# Reading the interface between a minibinder and a YchJ family protein

A tryptophan on one of the target's helices offers its broad indole ring to a binder, amid a mix of aromatic and charged side chains. The target is a YchJ family protein from Spirosomataceae, and the binder is a helical minibinder of 67 residues.

Target sequence: MTSTCFCGSTLPFDECCGNIISGKRTAVTALELMKSRYSAYCVVAGDYLIATTHSSKRAQFDKASIEQWAKESQWKGLKIISTAKGSALDSQGEVAFQALYIDESKKSRVHYEHSLFVKEHNQWFYLSGKTIAINRNDDCPCGSGKKYKKCCGA

Starting binder sequence: NEEREIRRLLRLAAKQENYMQIFKFFPRLRRLAKKTGDKQLSRMLDKFSETLEIEEFKREIEEYLKQ

Every structure and binding outcome here comes from computation, not from experiment.

The tryptophan is target W69, which meets the binder's second helix. The binder's first helix lies by target Q60 and D62, and the loop between these helices reaches the target's strands. Each mutant makes one replacement in the best design so far and is compared with it.

## The helices facing target Q60 to Q68

What happens with R28L, in the binder's second helix?

Result: Predicted affinity is about the same, and arginine stays. Leucine gives up the salt bridge to target D62 but still rests against target A64, S65 and Q68, while binder L9 takes over from L12 beside D62. The salt bridge appears dispensable.

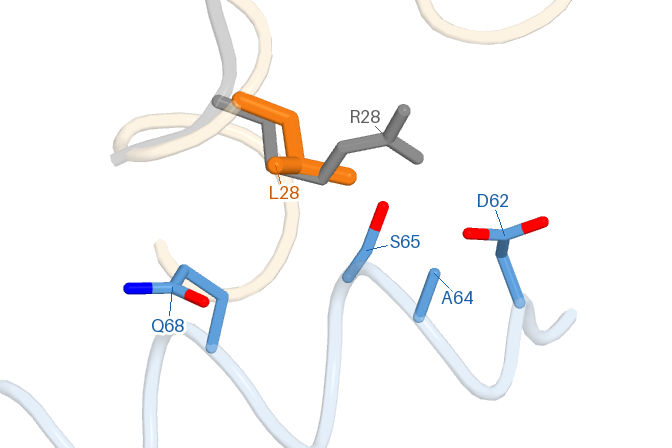
R28L, with the old side chain in gray, the new one in orange, and target D62, A64, S65 and Q68 in blue. Here and below, any dashes link polar atoms that lie close in one sampled model; a bond that most other predictions lack is treated as absent in the text.

How does L12G, in the first helix, affect binding?

Result: The mutant is predicted to bind far more weakly. Leucine lies against target Q60 and D62, whereas with glycine the binder cannot be placed reliably. Losing the side chain probably costs both packing and helix stability.

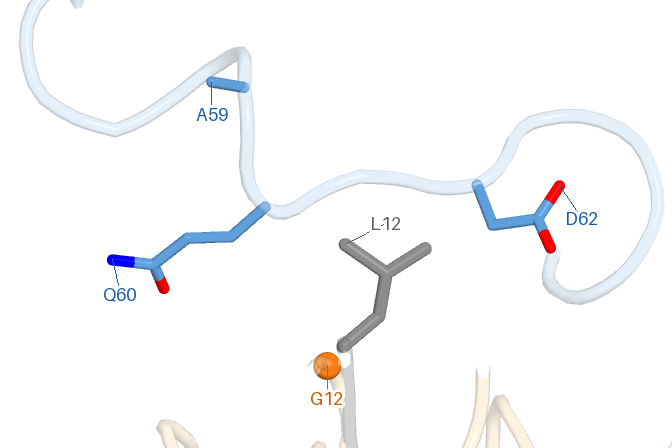
L12G beside target A59, Q60 and D62.

Back in the second helix, what does R28T do?

Result: Predicted affinity rises, and T28 is carried forward. Threonine loses the salt bridge to target D62 and only grazes A64, S65 and Q68, so added contact at this position cannot explain the gain. A compact side chain that branches near the backbone may fit more easily than arginine or leucine.

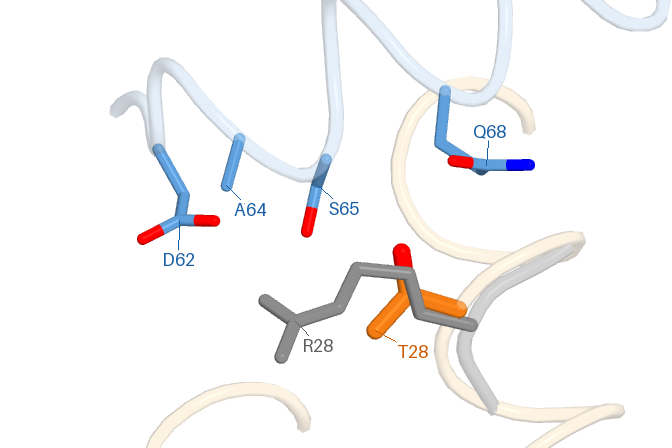
R28T with target D62, A64, S65 and Q68.

## Around target W69 and E104

How does F26M, also in the second helix, fare?

Result: The modelled interaction gets weaker. Phenylalanine merely brushes target E104, and methionine makes no lasting contact with the target. So small a difference explains little, though the ring may support the binder's own fold.

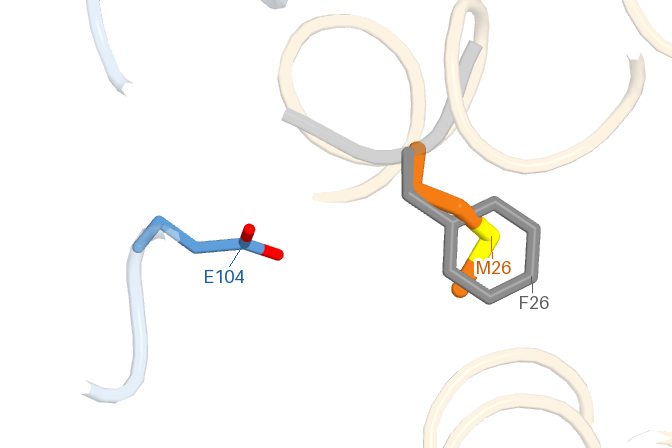
F26M near target E104.

What follows from P27M, one position along?

Result: Predicted affinity falls sharply. Proline nestles against target Q68, W69, E72 and E104, but the methionine mutant has no dependable bound arrangement. Although proline often disrupts helices, its compact ring may suit this spot, or may shape the helix to match the target.

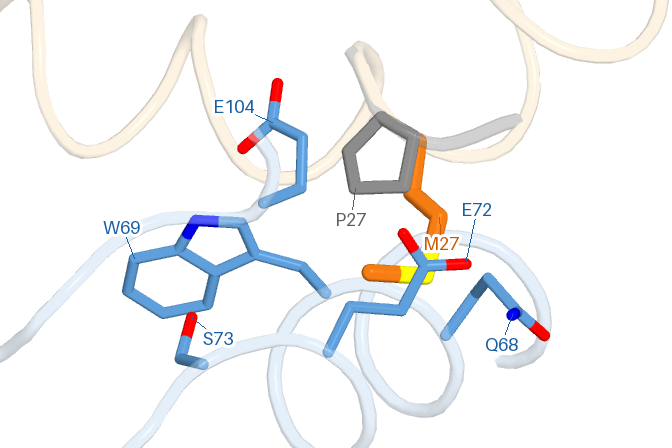
P27M laid onto the earlier design's pose, with target Q68, W69, E72, S73 and E104.

Near the start of the same helix, what is the effect of M20I?

Result: Predicted affinity is lower. Methionine reaches target W69, Y101 and H111, and isoleucine loses Y101. A shorter, stiffer side chain probably fills this aromatic hollow less well.

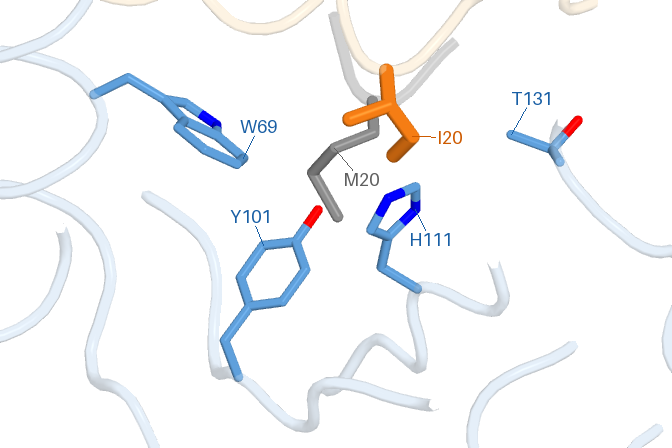
M20I among target W69, Y101, H111 and T131.

## The target's D62 loop and the adjoining helix

What does L12R do in the first helix?

Result: The modelled interaction gets much weaker. Arginine keeps leucine's contact with target Q60 and adds a hydrogen bond to the F61 backbone and a salt bridge to D62, while binder P27 loses touch with target Q68. The new polar bonds may not repay the cost of stripping water from a charged group. Together with L12G, this suggests a need for nonpolar bulk here.

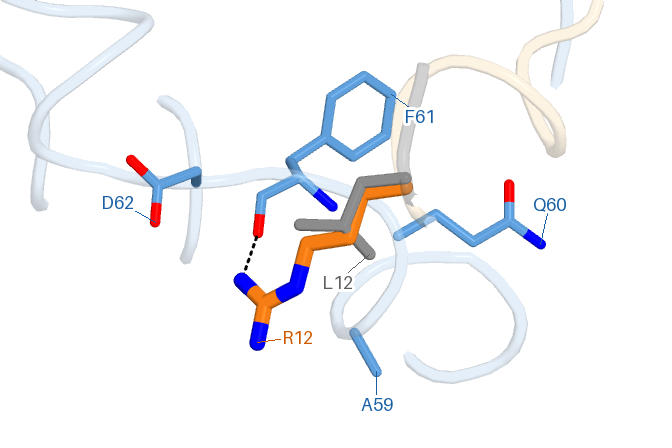
L12R with target A59, Q60, F61 and D62.

How does T28I compare with the best design so far?

Result: This mutant is predicted to bind more tightly, so I28 is kept. Isoleucine settles against target A64, S65 and Q68, which threonine hardly reaches. Binder F25 regains target S65, though binder P27 loses target E104. Isoleucine shares threonine's branching and adds nonpolar surface, which plausibly improves the fit.

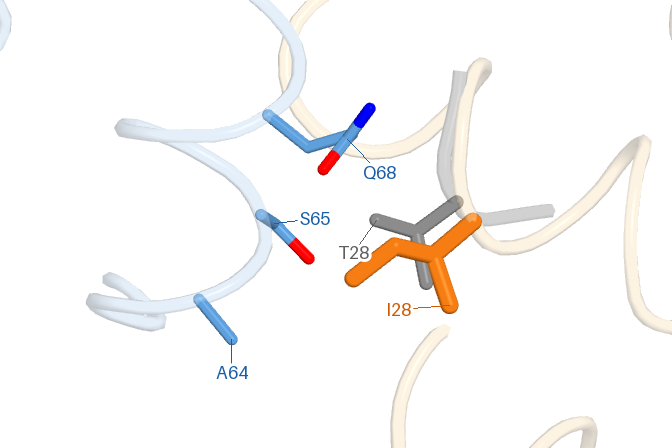
T28I beside target A64, S65 and Q68.

About a helical turn away, what comes of F25V?

Result: Predicted affinity is much lower. Both side chains touch target S65, so the contacts do not account for the drop. The large ring may fill space or brace the binder in a way valine cannot.

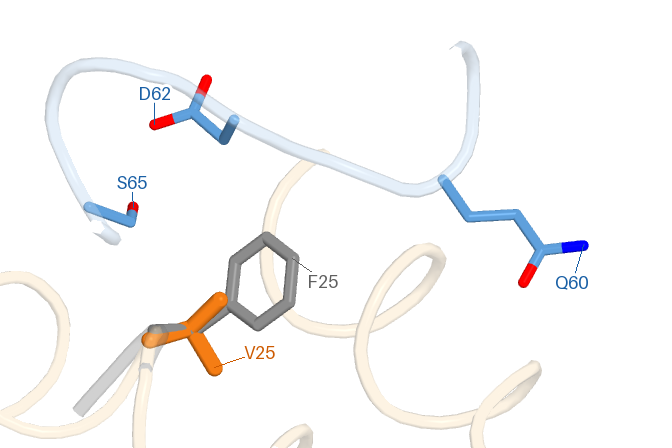
F25V with target Q60, D62 and S65.

## The second helix along target Y41, W69 and their surroundings

What changes with K24H?

Result: The modelled interaction gets stronger, and H24 joins I28 in the best design so far. Like lysine, histidine hydrogen-bonds to target Y41 and lies against Y41 and W69, and it also reaches F61 and I66. Nearby, binder N18 gains contact with target H111, and binder M20 with target Y41. A largely uncharged side chain probably suits these hydrophobic surroundings better than lysine.

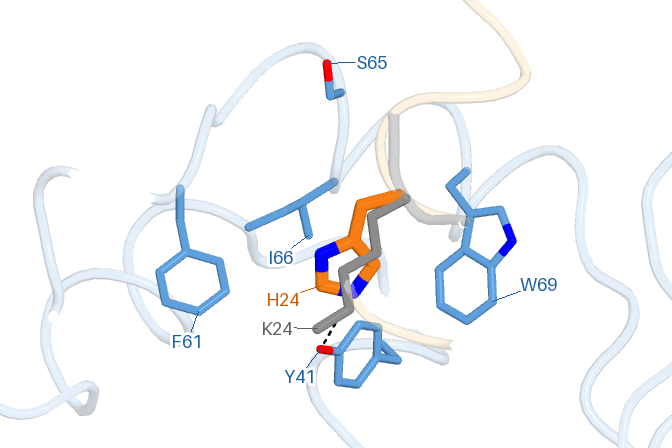
K24H among target Y41, F61, S65, I66 and W69.

At the same position, how does H24M fare?

Result: Predicted affinity holds about level, and histidine stays. Methionine still touches target Y41 and W69 but lacks the hydrogen bond and the contacts with F61 and I66. Histidine's advantage over lysine may therefore owe more to shedding the charge than to those particular contacts.

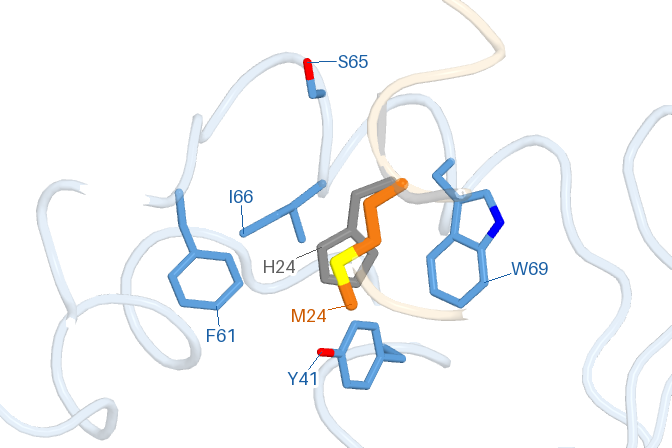
H24M among target Y41, F61, S65, I66 and W69.

What does I28Y do, a turn farther along?

Result: The modelled interaction is essentially unchanged, so isoleucine remains. In this design isoleucine touches target A64 and S65. Tyrosine adds Q68, while binder L9 loses target D62 and binder Q16 loses target F61. These changes may offset each other, and branching near the backbone is evidently not the only way to fit here.

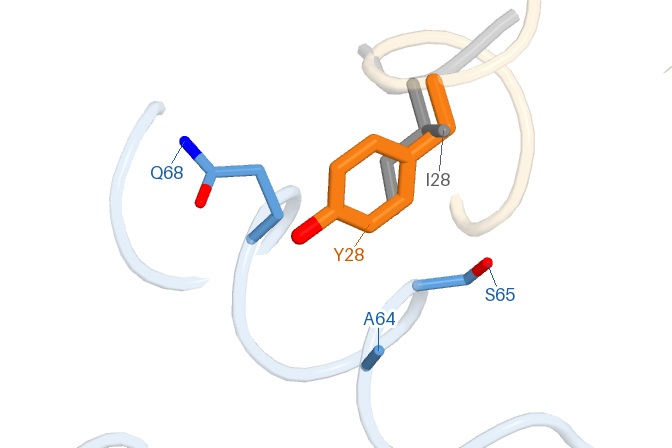
I28Y beside target A64, S65 and Q68.

How does binding respond to F26I?

Result: The mutant is predicted to bind more weakly. Phenylalanine now has no persistent target contact, and isoleucine only skims target E104. However, binder P27 loses target Q68 and E72, and binder Q16 loses target F61. As with F26M, the ring seems to matter indirectly, perhaps by holding the helix in position.

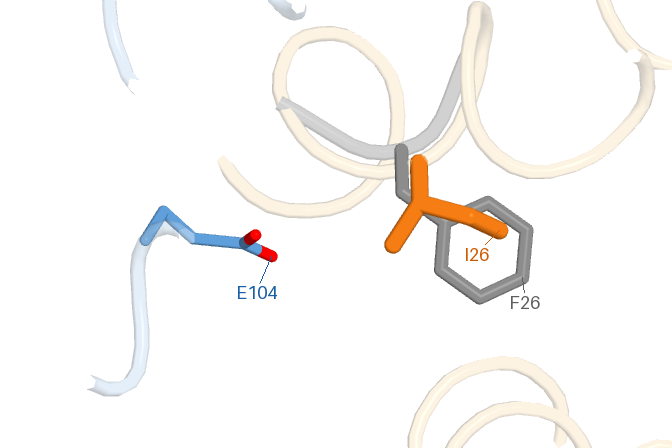
F26I near target E104.

## The target's strands

What is the effect of Y19W, at the start of the second helix?

Result: Predicted affinity barely moves, and tyrosine is retained. Tryptophan forfeits the hydrogen bond to the backbone of target V110, keeps T131, and spreads over Y101, R109, V110 and H111. Broader packing may compensate for the lost bond.

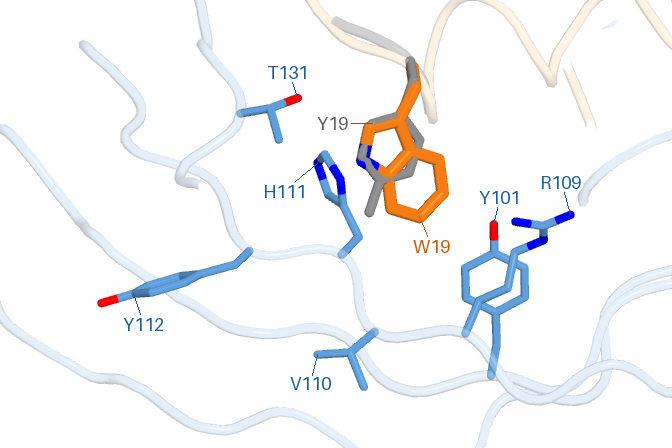
Y19W with target Y101, R109, V110, H111, Y112 and T131.

Next door, what happens with M20F?

Result: The mutant is predicted to bind about as tightly, and methionine stays. Phenylalanine keeps target Y41, W69 and H111 and adds W75 and Y101, while binder N18 loses H111. Set beside M20I, this suggests that the hollow accepts either a chain or a ring, provided it has enough reach.

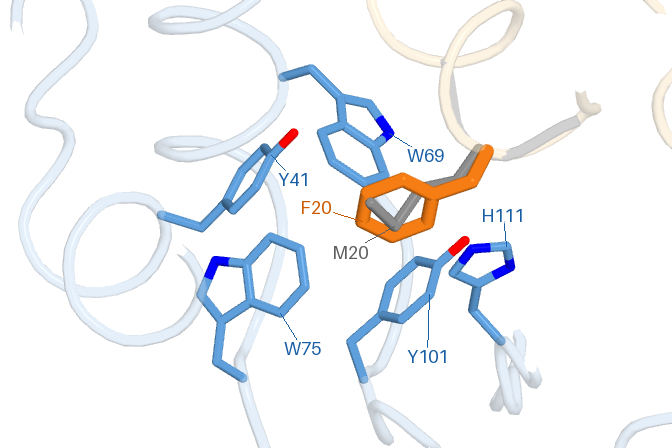
M20F among target Y41, W69, W75, Y101 and H111.

## The binder's flanking helices

What does L9N do in the first helix?

Result: Predicted affinity falls. Leucine leans on target D62, whereas asparagine only just reaches target S65. Binder I28 also loses target A64 and S65, and binder Q16 loses target F61. A small polar side chain may give this edge of the interface too little support.

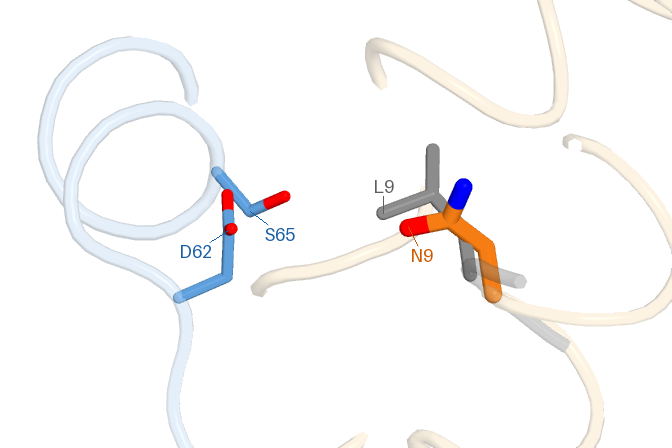
L9N with target D62 and S65.

In the third helix, how does R43K fare?

Result: The modelled interaction is much the same, and arginine stays. Neither side chain keeps contact with the target, and the replacement preserves the positive charge.

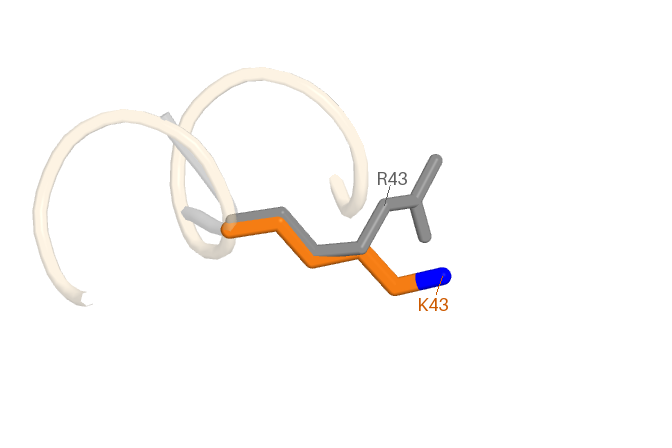
R43K, with no target residue close enough to be drawn.

## The whole interface

The best design overall carries K24H and R28I, the latter by way of threonine. Its predicted affinity is far higher than that of the starting design, and its interface is modelled with confidence.

Final binder sequence: NEEREIRRLLRLAAKQENYMQIFHFFPILRRLAKKTGDKQLSRMLDKFSETLEIEEFKREIEEYLKQ

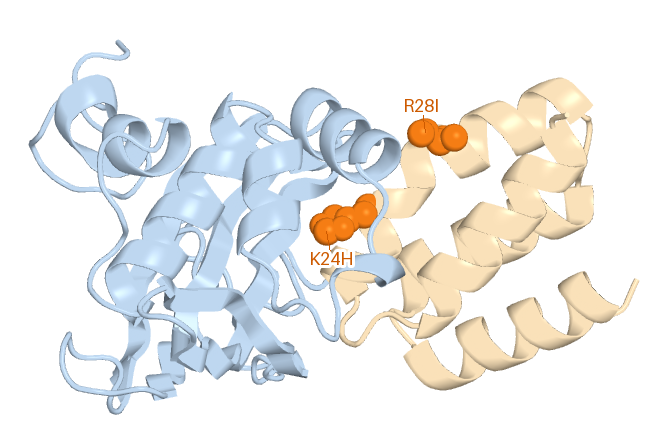
The final complex, with the target in pale blue, the binder in pale orange, and the side chains that differ from the start as orange spheres.

The predictions favor a second helix that presents largely uncharged side chains to target W69 and its neighbors. That means histidine or methionine at binder position 24, methionine or phenylalanine at 20, proline at 27, and isoleucine or tyrosine at 28. Position 19 accepts tyrosine or tryptophan. Phenylalanine is favored at 25 and 26, even though 26 scarcely meets the target, and leucine is favored at 9 and 12, along the target's Q60 to D62 stretch.

Polar links persist from the starting model to the final one, although no mutant tests most of them. They include salt bridges from binder R8 and E17 to target D62 and K57, and hydrogen bonds from binder N18 and Q21 to target E113 and Y126, respectively.

The predictions argue against lysine at binder position 24, arginine or leucine at 28, isoleucine at 20 and methionine at 27. They also disfavor asparagine at 9, glycine or arginine at 12, and trading the rings at 25 or 26 for smaller nonaromatic side chains. An extra salt bridge or wider contact does not by itself raise predicted affinity for this target.